# Editing an antibody Fv against a FadR/GntR family regulator

Target, a FadR/GntR family transcriptional regulator from Pseudomonadota (possibly a single domain): NRGSLSDTVYEALHELITTGAFAENSRLPSENDLALEYKVSRPVLRQALSRLRNEGLVESRQGSGSFVSRRATGSISFG

Starting antibody Fv: VH: EVKLEESGGGLVQPGGSMKLSCVASGIKFYLYIASWVRQSPEKGLEWVAEIETKLDNYATHYAASVKGRFTISRDDSKSSVYLQMNNLRPEDTGIYYCTTEEPLIYSIQYWGQGTSLTVSS VL: DIVLTQSPASLAVSLGQRATISCRASESLLARGHNYLNWFQQRPGQPPKLLIYAASNLFSGVPARFSGSGSGTDFSLNIHPMEEDDTAMYFCQQHYSLPWTFGGGTKLEIK

Computed backbone of the complex, before any changes:
């Protein structure tokens, strides 16, 4: 059940990033705010964020929170 | 491209019923809160009803003026939201917009073109 | 219900000049560092579209000549420079507490 909720949160954040609602290099809401708004526990949220980070869509900046990645978006492959 | 397409409006007498439909494309509809907003010259823009996503157990909320008469529902497999309107009154007259928003934005992101409802004797 | 009062009701602005539209809320829209006030544009014959969310965040695809400011109960939408395509109705909307309410609108025209 936690896995299903984490998948849904992952999909929602992925949608916001890929549609441009959260722009490249912008700051995401805090983990507390995200968990509150999606009505999930912090561990469920962190699992979703971990997936986004592993896929290169989100990056952590120590002391500053999480950001939409600035990776080369003009190429799906290495380029 | 995001497209929300309403249907089902028209002319109806007071006390009558009408069901509006809206089909979404270009977004993963199941991730969005869906709602209806109406517009009339007399009252301007007026939020009518909303239905939450699976994460909030599809909870519904209604404007006081329509509570008990209108029912919002959704079918995520069809990317659709509906508004069943019963016991219609002349003050329900207006253009009805299907709208969607992702919860973290705290604002309507997408609007349909609207469907017209006229409640008149 | 939170009442949003827009002013002016109508405004005519010369091309290239600044247009400023105000929205005042009957109670504070600020919570947890966010102002739950949105701005929408409605051109003649079209549905509204989102310009600004959370008082000052420009929505994707909206030109940089639009900006929002304010906090708490007093908010402004600025358009600079004014262009012909900006002739429209403008609405503020609060997303602080149910029911979600809109301002009465401001009609903006080229002088």
């Amino acid at each position: 059940n936690r896995g299903s909720l984490s998948d849904t949160v992952y999909e929602a954040l992925h949608e916001l990033i890929t549609t441009g609602a959260f722009a490249e290099n912008s700051r995401l809401p805090s983990e507390n705010d995200l968990a509150l708004e999606y009505k999930v526990s912090r561990p469920v949220l962190r699992q979703a964020l971990s997936r986004l980070r592993n896929e290169g869509l989100v990056e952590s900046r120590q002391g500053s929170g999480s950001f939409v990645s600035r990776r080369a978006t003009g190429s799906i492959s290495f380029g | 491209e995001v497209k929300l397409e309403e249907s089902g409006g028209g002319l109806v007498q007071p006390g009558g019923s009408m069901k509006l439909s809206c089909v979404a494309s270009g977004i993963k509809f199941y991730l969005y809160i869906a709602s209806w907003v109406r517009q009339s010259p007399e009252k301007g823009l007026e939020w009518v009803a909303e239905i939450e996503t699976k994460l909030d157990n599809y909870a519904t909320h209604y404007a006081a003026s329509v509570k008990g008469r209108f029912t919002i529902s959704r079918d995520d497999s069809k990317s659709s939201v509906y508004l069943q309107m019963n016991n219609l009154r002349p003050e329900d007259t207006g253009i009805y917009y299907c709208t969607t928003e992702e919860p973290l934005i705290y604002s309507i992101q997408y609007w349909g073109q609207g469907t017209s409802l006229t409640v008149s004797s | 219900d939170i009442v949003l009062t827009q002013s002016p009701a109508s405004l005519a602005v010369s091309l290239g000049q600044r247009a400023t539209i105000s929205c005042r809320a009957s109670e504070s829209l600020l919570a947890r560092g966010h102002n739950y006030l949105n701005w929408f544009q409605q051109r003649p014959g079209q549905p509204p579209k989102l310009l600004i969310y959370a008082a000052s965040n420009l929505f994707s695809g909206v030109p940089a000549r639009f900006s929002g400011s304010g906090s708490g109960t007093d908010f402004s939408l600025n358009i600079h420079p004014m262009e012909e395509d900006d002739t429209a109705m403008y609405f503020c909307q609060q997303h602080y507490s149910l029911p979600w309410t809109f301002g009465g609108g401001t009609k903006l025209e080229i002088k």

The site comprised helical target residues L5, T8, E11, A12, H14, E15, L16, T19, D33, L34, E37 and Y38, and loop residues G20, A21, F22, P29 and K39. Numbering is sequential along each chain. All structures and binding changes were computed, and none was checked by experiment. The starting Fv, which could not be placed reliably on the target, served as the first lead.

## Step 1. Heavy-chain L55F and I105W

Heavy-chain L55F (CDR-H2) with I105W (CDR-H3) was predicted to be damaging. Both edits introduced larger aromatic side chains, but neither design had a dependable binding mode, so no contact explained the decline.

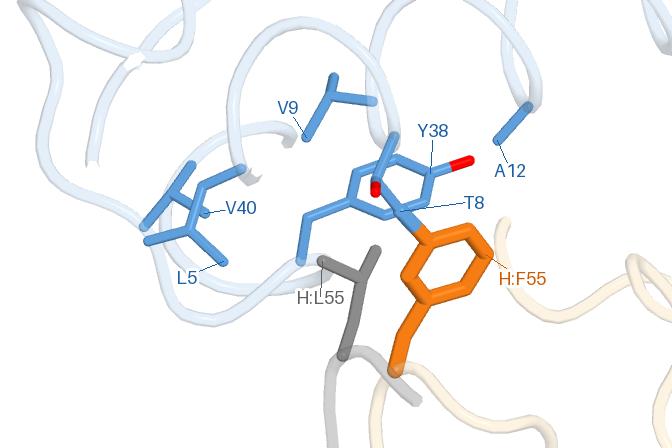
Heavy-chain L55F near target T8, A12 and Y38, with the old side chain gray, the new one orange and target residues blue. In every panel, a dashed line is a polar contact in that particular model; the text follows the consensus of the predictions, so the two can differ.

## Step 2. Heavy-chain L31R and Q109F

Pairing heavy-chain L31R (CDR-H1) with Q109F (CDR-H3) was predicted to destabilize the complex. Placement remained uncertain, leaving the cause unknown, and the starting Fv stayed the current lead.

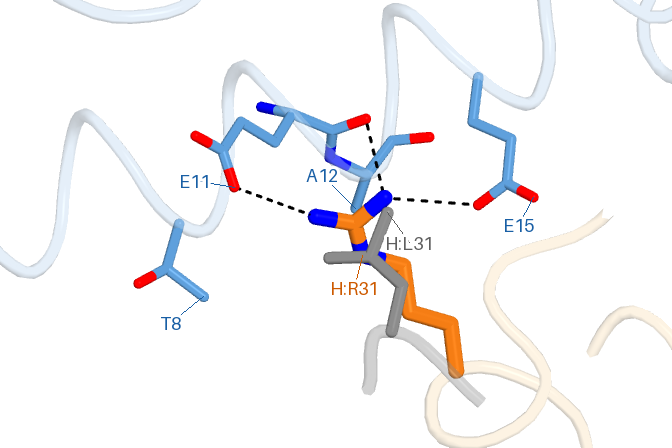
Heavy-chain L31R near target E11, A12 and E15.

## Step 3. Heavy-chain E102Q and L104F

Heavy-chain E102Q and L104F, both in CDR-H3, were predicted to stabilize the complex greatly, and this design became the current lead. A well-defined binding mode emerged: Q102 lay against target L16, while F104 nestled among target F22, P29, D33, L34, E37 and Y38. Removing a negative charge near an acidic surface and filling a largely hydrophobic pocket could both have helped.

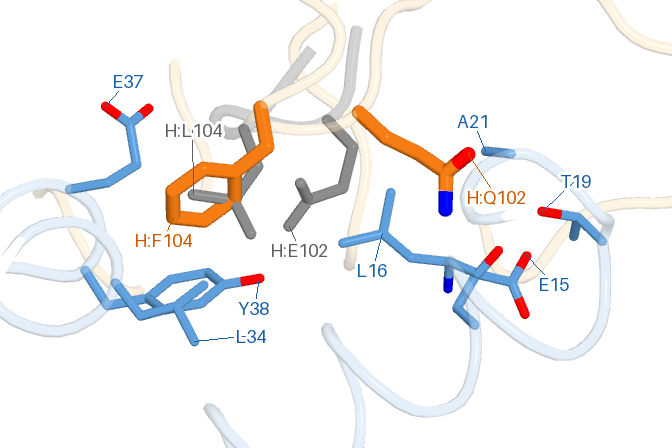
Heavy-chain L104F and E102Q with target L16, L34, E37 and Y38.

## Step 4. Heavy-chain Y30R and F104R

Heavy-chain Y30R (CDR-H1) with F104R was predicted to be severely damaging. R30 replaced a hydrogen bond to target E11 with a salt bridge. R104 paired with target E37 and still touched Y38, but lost F22, P29, D33 and L34. Heavy-chain D56 and P103 also lost packing, while Q102 gained hydrogen bonds. The new polar contacts apparently could not replace hydrophobic burial.

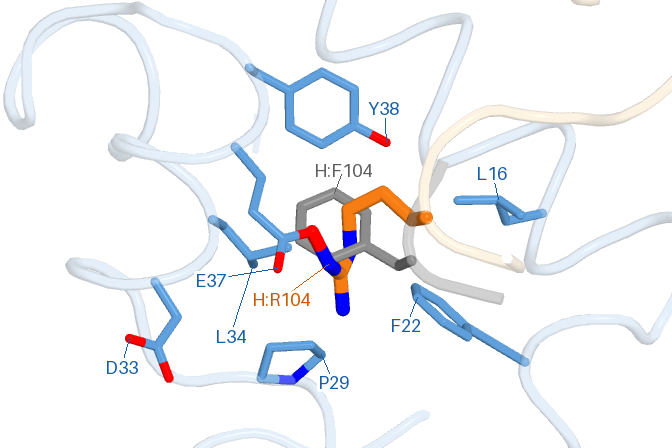
Heavy-chain F104R with target F22, P29, L34, E37 and Y38.

## Step 5. Heavy-chain K28Y and F104G

For heavy-chain K28Y (CDR-H1) with F104G, the prediction was strong destabilization. The binding mode dissolved. K28 had touched target E15 and bonded to it through its own backbone, which tyrosine could in principle also do. Glycine, with no side chain to fill the pocket, was the likelier cause.

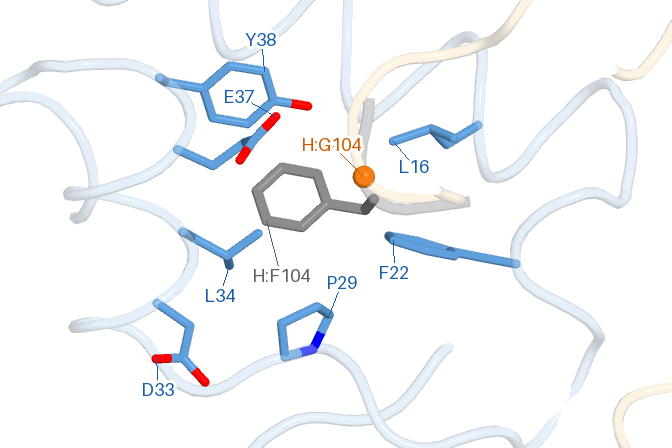
Heavy-chain F104G with target F22, P29, L34 and Y38.

## Step 6. Heavy-chain Y30F and Y32A, light-chain R32Q

Heavy-chain Y30F and Y32A (CDR-H1) with light-chain R32Q (CDR-L1) were predicted to be highly damaging. No reliable placement survived. The tyrosines had hydrogen-bonded to target E11 and E15, respectively, and neither replacement side chain could do so, a plausible cause. Light-chain R32 had made no lasting contact.

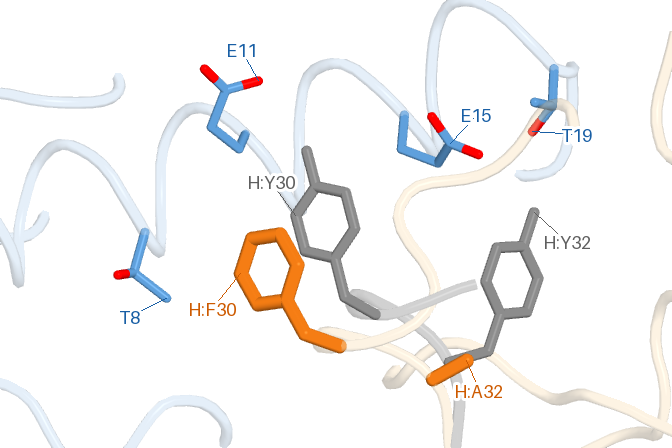
Heavy-chain Y30F and Y32A with target E11 and E15.

## Step 7. Heavy-chain Q102K

On its own, heavy-chain Q102K was predicted to destabilize the complex sharply. Glutamine had rested against target L16, whereas the lysine variant had no settled position. Since the glutamate-bearing designs had also lacked one, this spot beside a leucine may suit an uncharged residue.

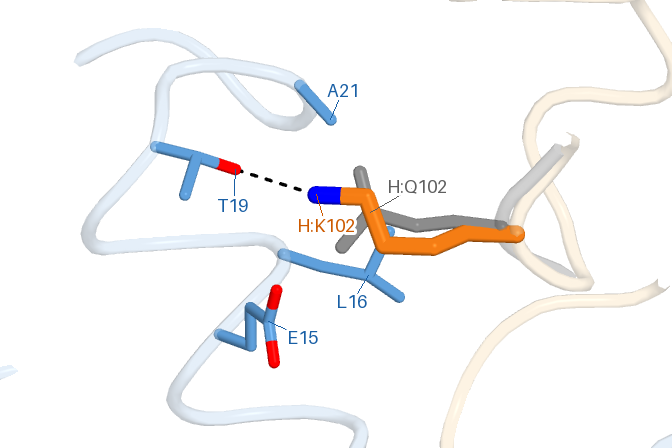
Heavy-chain Q102K with target E15, L16 and T19.

## Step 8. Heavy-chain D56Q, light-chain Y53L

Heavy-chain D56Q (CDR-H2) and light-chain Y53L (framework) were predicted to be tolerated, without displacing the current lead. Q56 gave up the salt bridge to target K39 but still touched it, and hydrogen-bonded to the target E37 backbone. Light-chain L53 lost the tyrosine's bond to the target A21 backbone. Neither lost bond appeared essential.

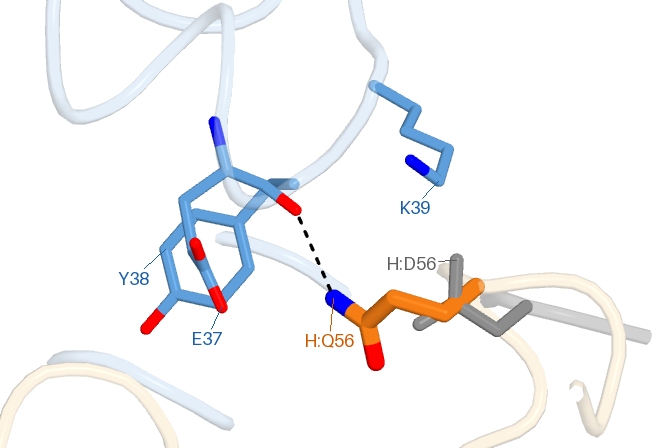
Heavy-chain D56Q with target E37, Y38 and K39.

## Step 9. Heavy-chain Y30H

Heavy-chain Y30H was predicted to leave stability about the same and was not retained. Histidine preserved the hydrogen bond to target E11, suggesting that another donor could stand in for tyrosine.

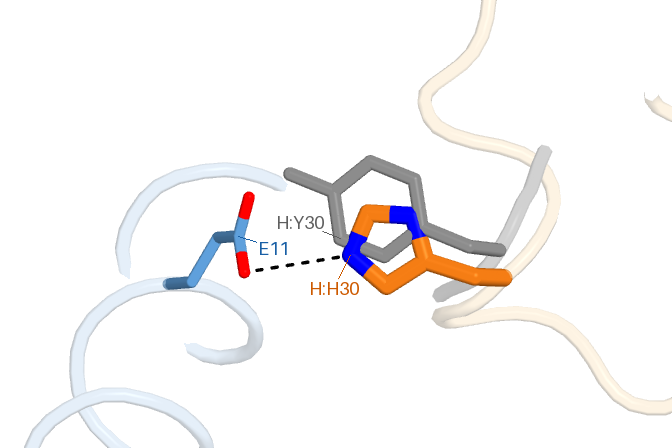
Heavy-chain Y30H with target E11.

## Step 10. Heavy-chain Y32L

A large destabilization was predicted for heavy-chain Y32L. Tyrosine had both packed against and hydrogen-bonded to target E15, while leucine made no persistent contact. The backbone bond from heavy-chain K28 to E15 also disappeared, so Y32 probably helped hold CDR-H1 against this helix.

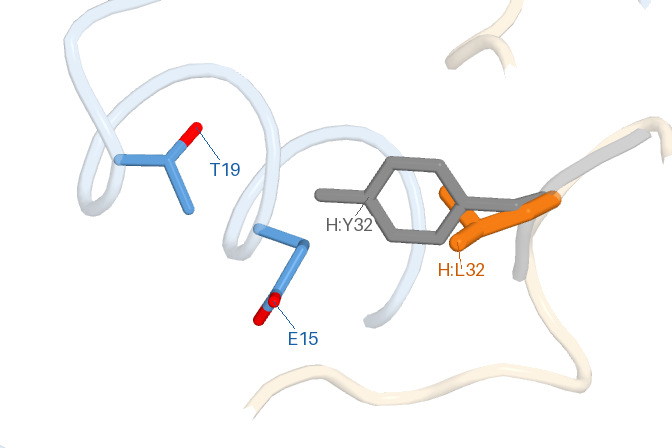
Heavy-chain Y32L with target E15 and T19.

## Step 11. Heavy-chain L31A, L55R and I105L

Together, heavy-chain L31A, L55R and I105L were predicted to be very damaging. L31 had covered target E11, A12 and E15; L55 had touched T8 and Y38; and I105 had met L16, A21 and F22. With all three hydrophobic contacts altered, the Fv lost its defined position, and no single edit could be blamed.

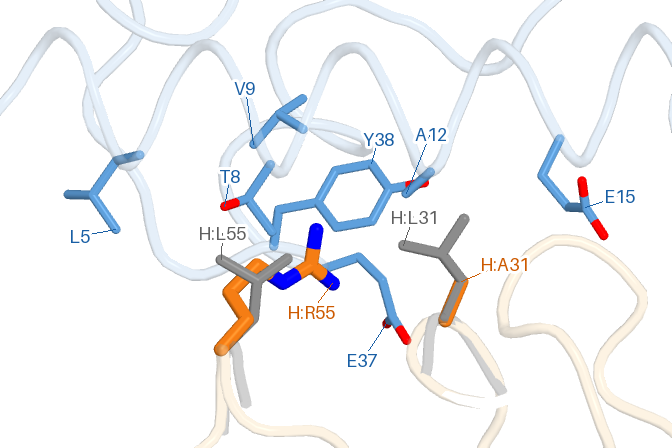
Heavy-chain L55R and L31A with target T8, A12, E15 and Y38.

## Step 12. Heavy-chain L31N and D56E

Heavy-chain L31N with D56E was predicted to destabilize the complex severely. The binding mode again became uncertain. Glutamate kept the charge that had paired with target K39, and the similarly sized Q56 had been tolerated in step 8. Placing polar asparagine where leucine had covered target A12 was therefore the stronger suspect.

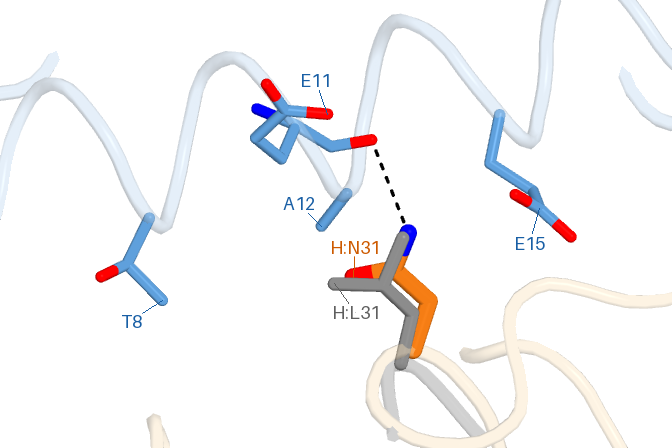
Heavy-chain L31N with target E11, A12 and E15.

## Step 13. Heavy-chain E101G and P103K, light-chain H34N

Heavy-chain E101G and P103K (CDR-H3) with light-chain H34N (CDR-L1) were predicted to be advantageous, and became part of the current lead. P103 had leaned on target E37 and Y38, whereas K103 bonded to E37 through its backbone, which, unlike proline's, can donate a hydrogen bond. Light-chain N34 gained a bond to target D33, although heavy-chain F104 lost contact with that residue. Heavy-chain position 101 made no stable contact either way. The individual contributions were not separated.

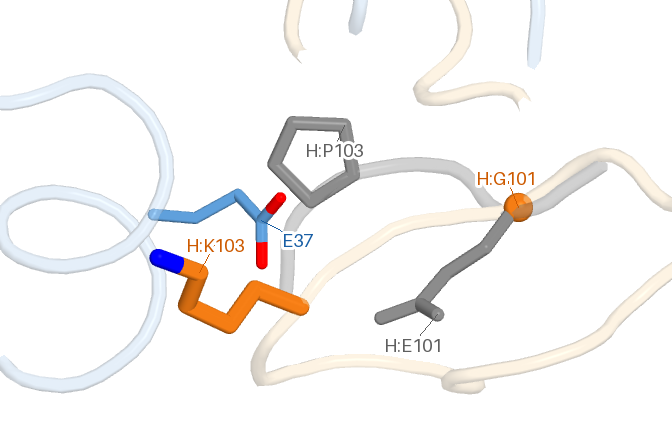
Heavy-chain P103K and E101G with target E37.

## Step 14. Heavy-chain I108F

Heavy-chain I108F (CDR-H3) was predicted to stabilize the complex and was carried into the current lead. Neither side chain consistently touched the target, but heavy-chain K103 gained a hydrogen bond to the target E37 backbone. The benefit may have come indirectly, through the shape of the loop.

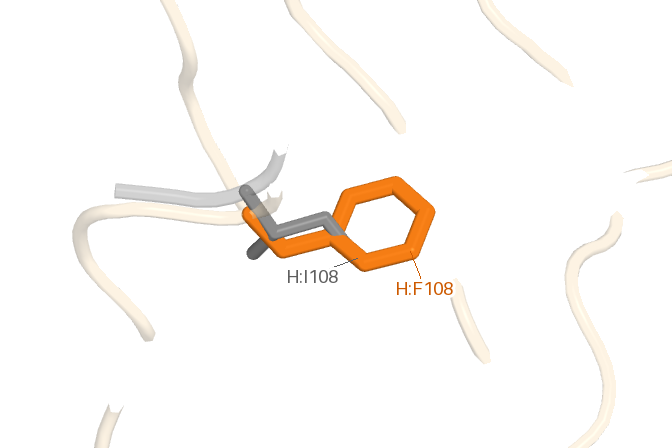
Heavy-chain I108F, with no target residue close enough to be drawn.

## Step 15. Light-chain F59L

Light-chain F59L (CDR-L2) was predicted to be damaging. Phenylalanine had reached target A21, and the smaller leucine did not. A new salt bridge between heavy-chain K103 and target E37 apparently failed to compensate.

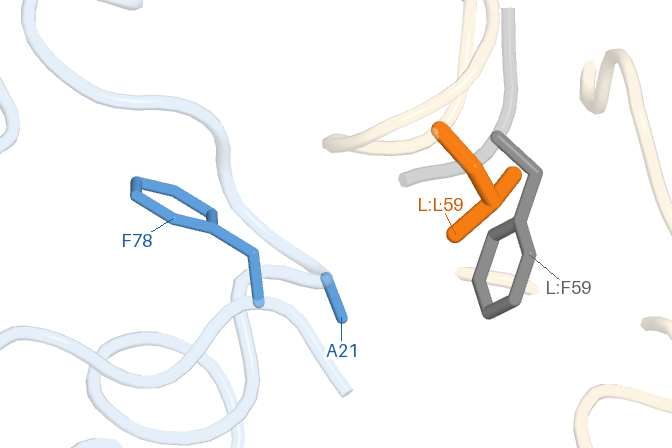
Light-chain F59L with target A21 and F78.

## Step 16. Heavy-chain Y30R, L55H and F104L

The combination of heavy-chain Y30R, L55H and F104L was predicted to be tolerated, and the current lead stood. R30 formed a salt bridge with target E11. H55 kept contact with target Y38, bonded to its backbone and reached T8. L104 stayed in the pocket, exchanging target P29 and D33 for L16. Elsewhere, heavy-chain Y106 gained packing against target E37 and L31 lost A12. This suggested that phenylalanine was not indispensable, and that F104R rather than Y30R drove the loss in step 4.

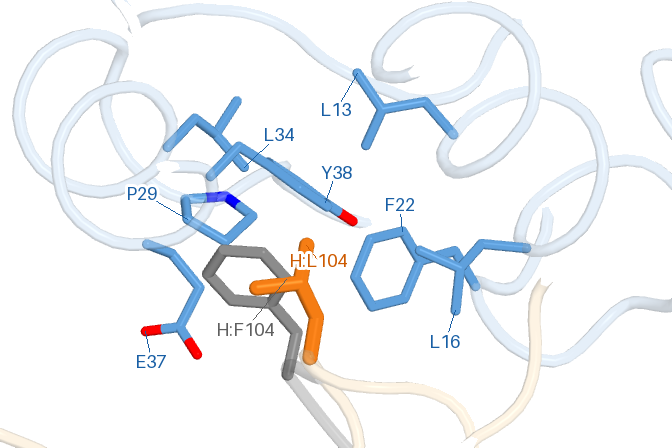
Heavy-chain F104L with target L16, F22, L34 and Y38.

## Step 17. Heavy-chain I27L and K28R, light-chain F59L

Heavy-chain I27L and K28R (CDR-H1) with light-chain F59L were predicted to destabilize the complex. Position 27 only grazed target E15 with either residue. R28 kept the lysine's contacts, adding a salt bridge to E15 and a hydrogen bond to target H14. However, light-chain L59 again lost target A21, and heavy-chain I105 lost F22. F59L, already unfavorable alone, may have accounted for the decline.

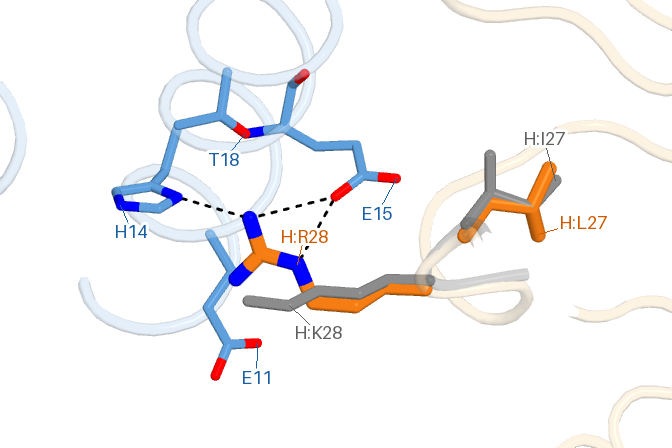
Heavy-chain K28R and I27L with target H14 and E15.

## The best design and what the target favored

The best design came from step 14: VH: EVKLEESGGGLVQPGGSMKLSCVASGIKFYLYIASWVRQSPEKGLEWVAEIETKLDNYATHYAASVKGRFTISRDDSKSSVYLQMNNLRPEDTGIYYCTTGQKFIYSFQYWGQGTSLTVSS VL: DIVLTQSPASLAVSLGQRATISCRASESLLARGNNYLNWFQQRPGQPPKLLIYAASNLFSGVPARFSGSGSGTDFSLNIHPMEEDDTAMYFCQQHYSLPWTFGGGTKLEIK

It carried heavy-chain E101G, E102Q, P103K, L104F and I108F with light-chain H34N, and was predicted to form a far more stable complex than the starting Fv.

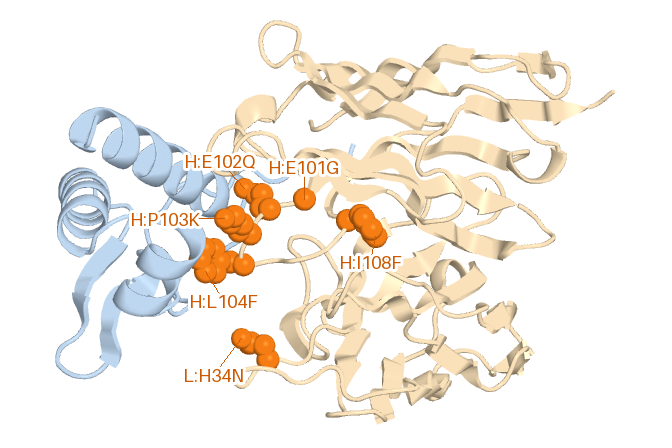
The final complex, with the target pale blue, the binder pale orange and side chains that differ from the start as orange spheres.

The predictions favored a hydrophobic center built from CDR-H3. Heavy-chain position 104 called for phenylalanine, or possibly leucine, among target F22, L34 and Y38. Beside it, uncharged Q102 met target L16, and I105 covered L16, A21 and F22, with light-chain F59 also reaching A21. Heavy-chain K103 and Y106 hydrogen-bonded to target E37, and F108 seemed to help indirectly.

Along the target's E11–E15 helix, the predictions favored tyrosine at heavy-chain 32, a hydrogen-bond donor at 30 and probably leucine at 31. Heavy-chain 55 and 56, near target Y38 and K39, allowed some polar substitutions.

The clearest edits to avoid were heavy-chain Q102K and Y32L and light-chain F59L, followed by arginine or glycine at heavy-chain 104. Although the site was acidic, added salt bridges did not rescue the predicted stability of designs that lost hydrophobic packing.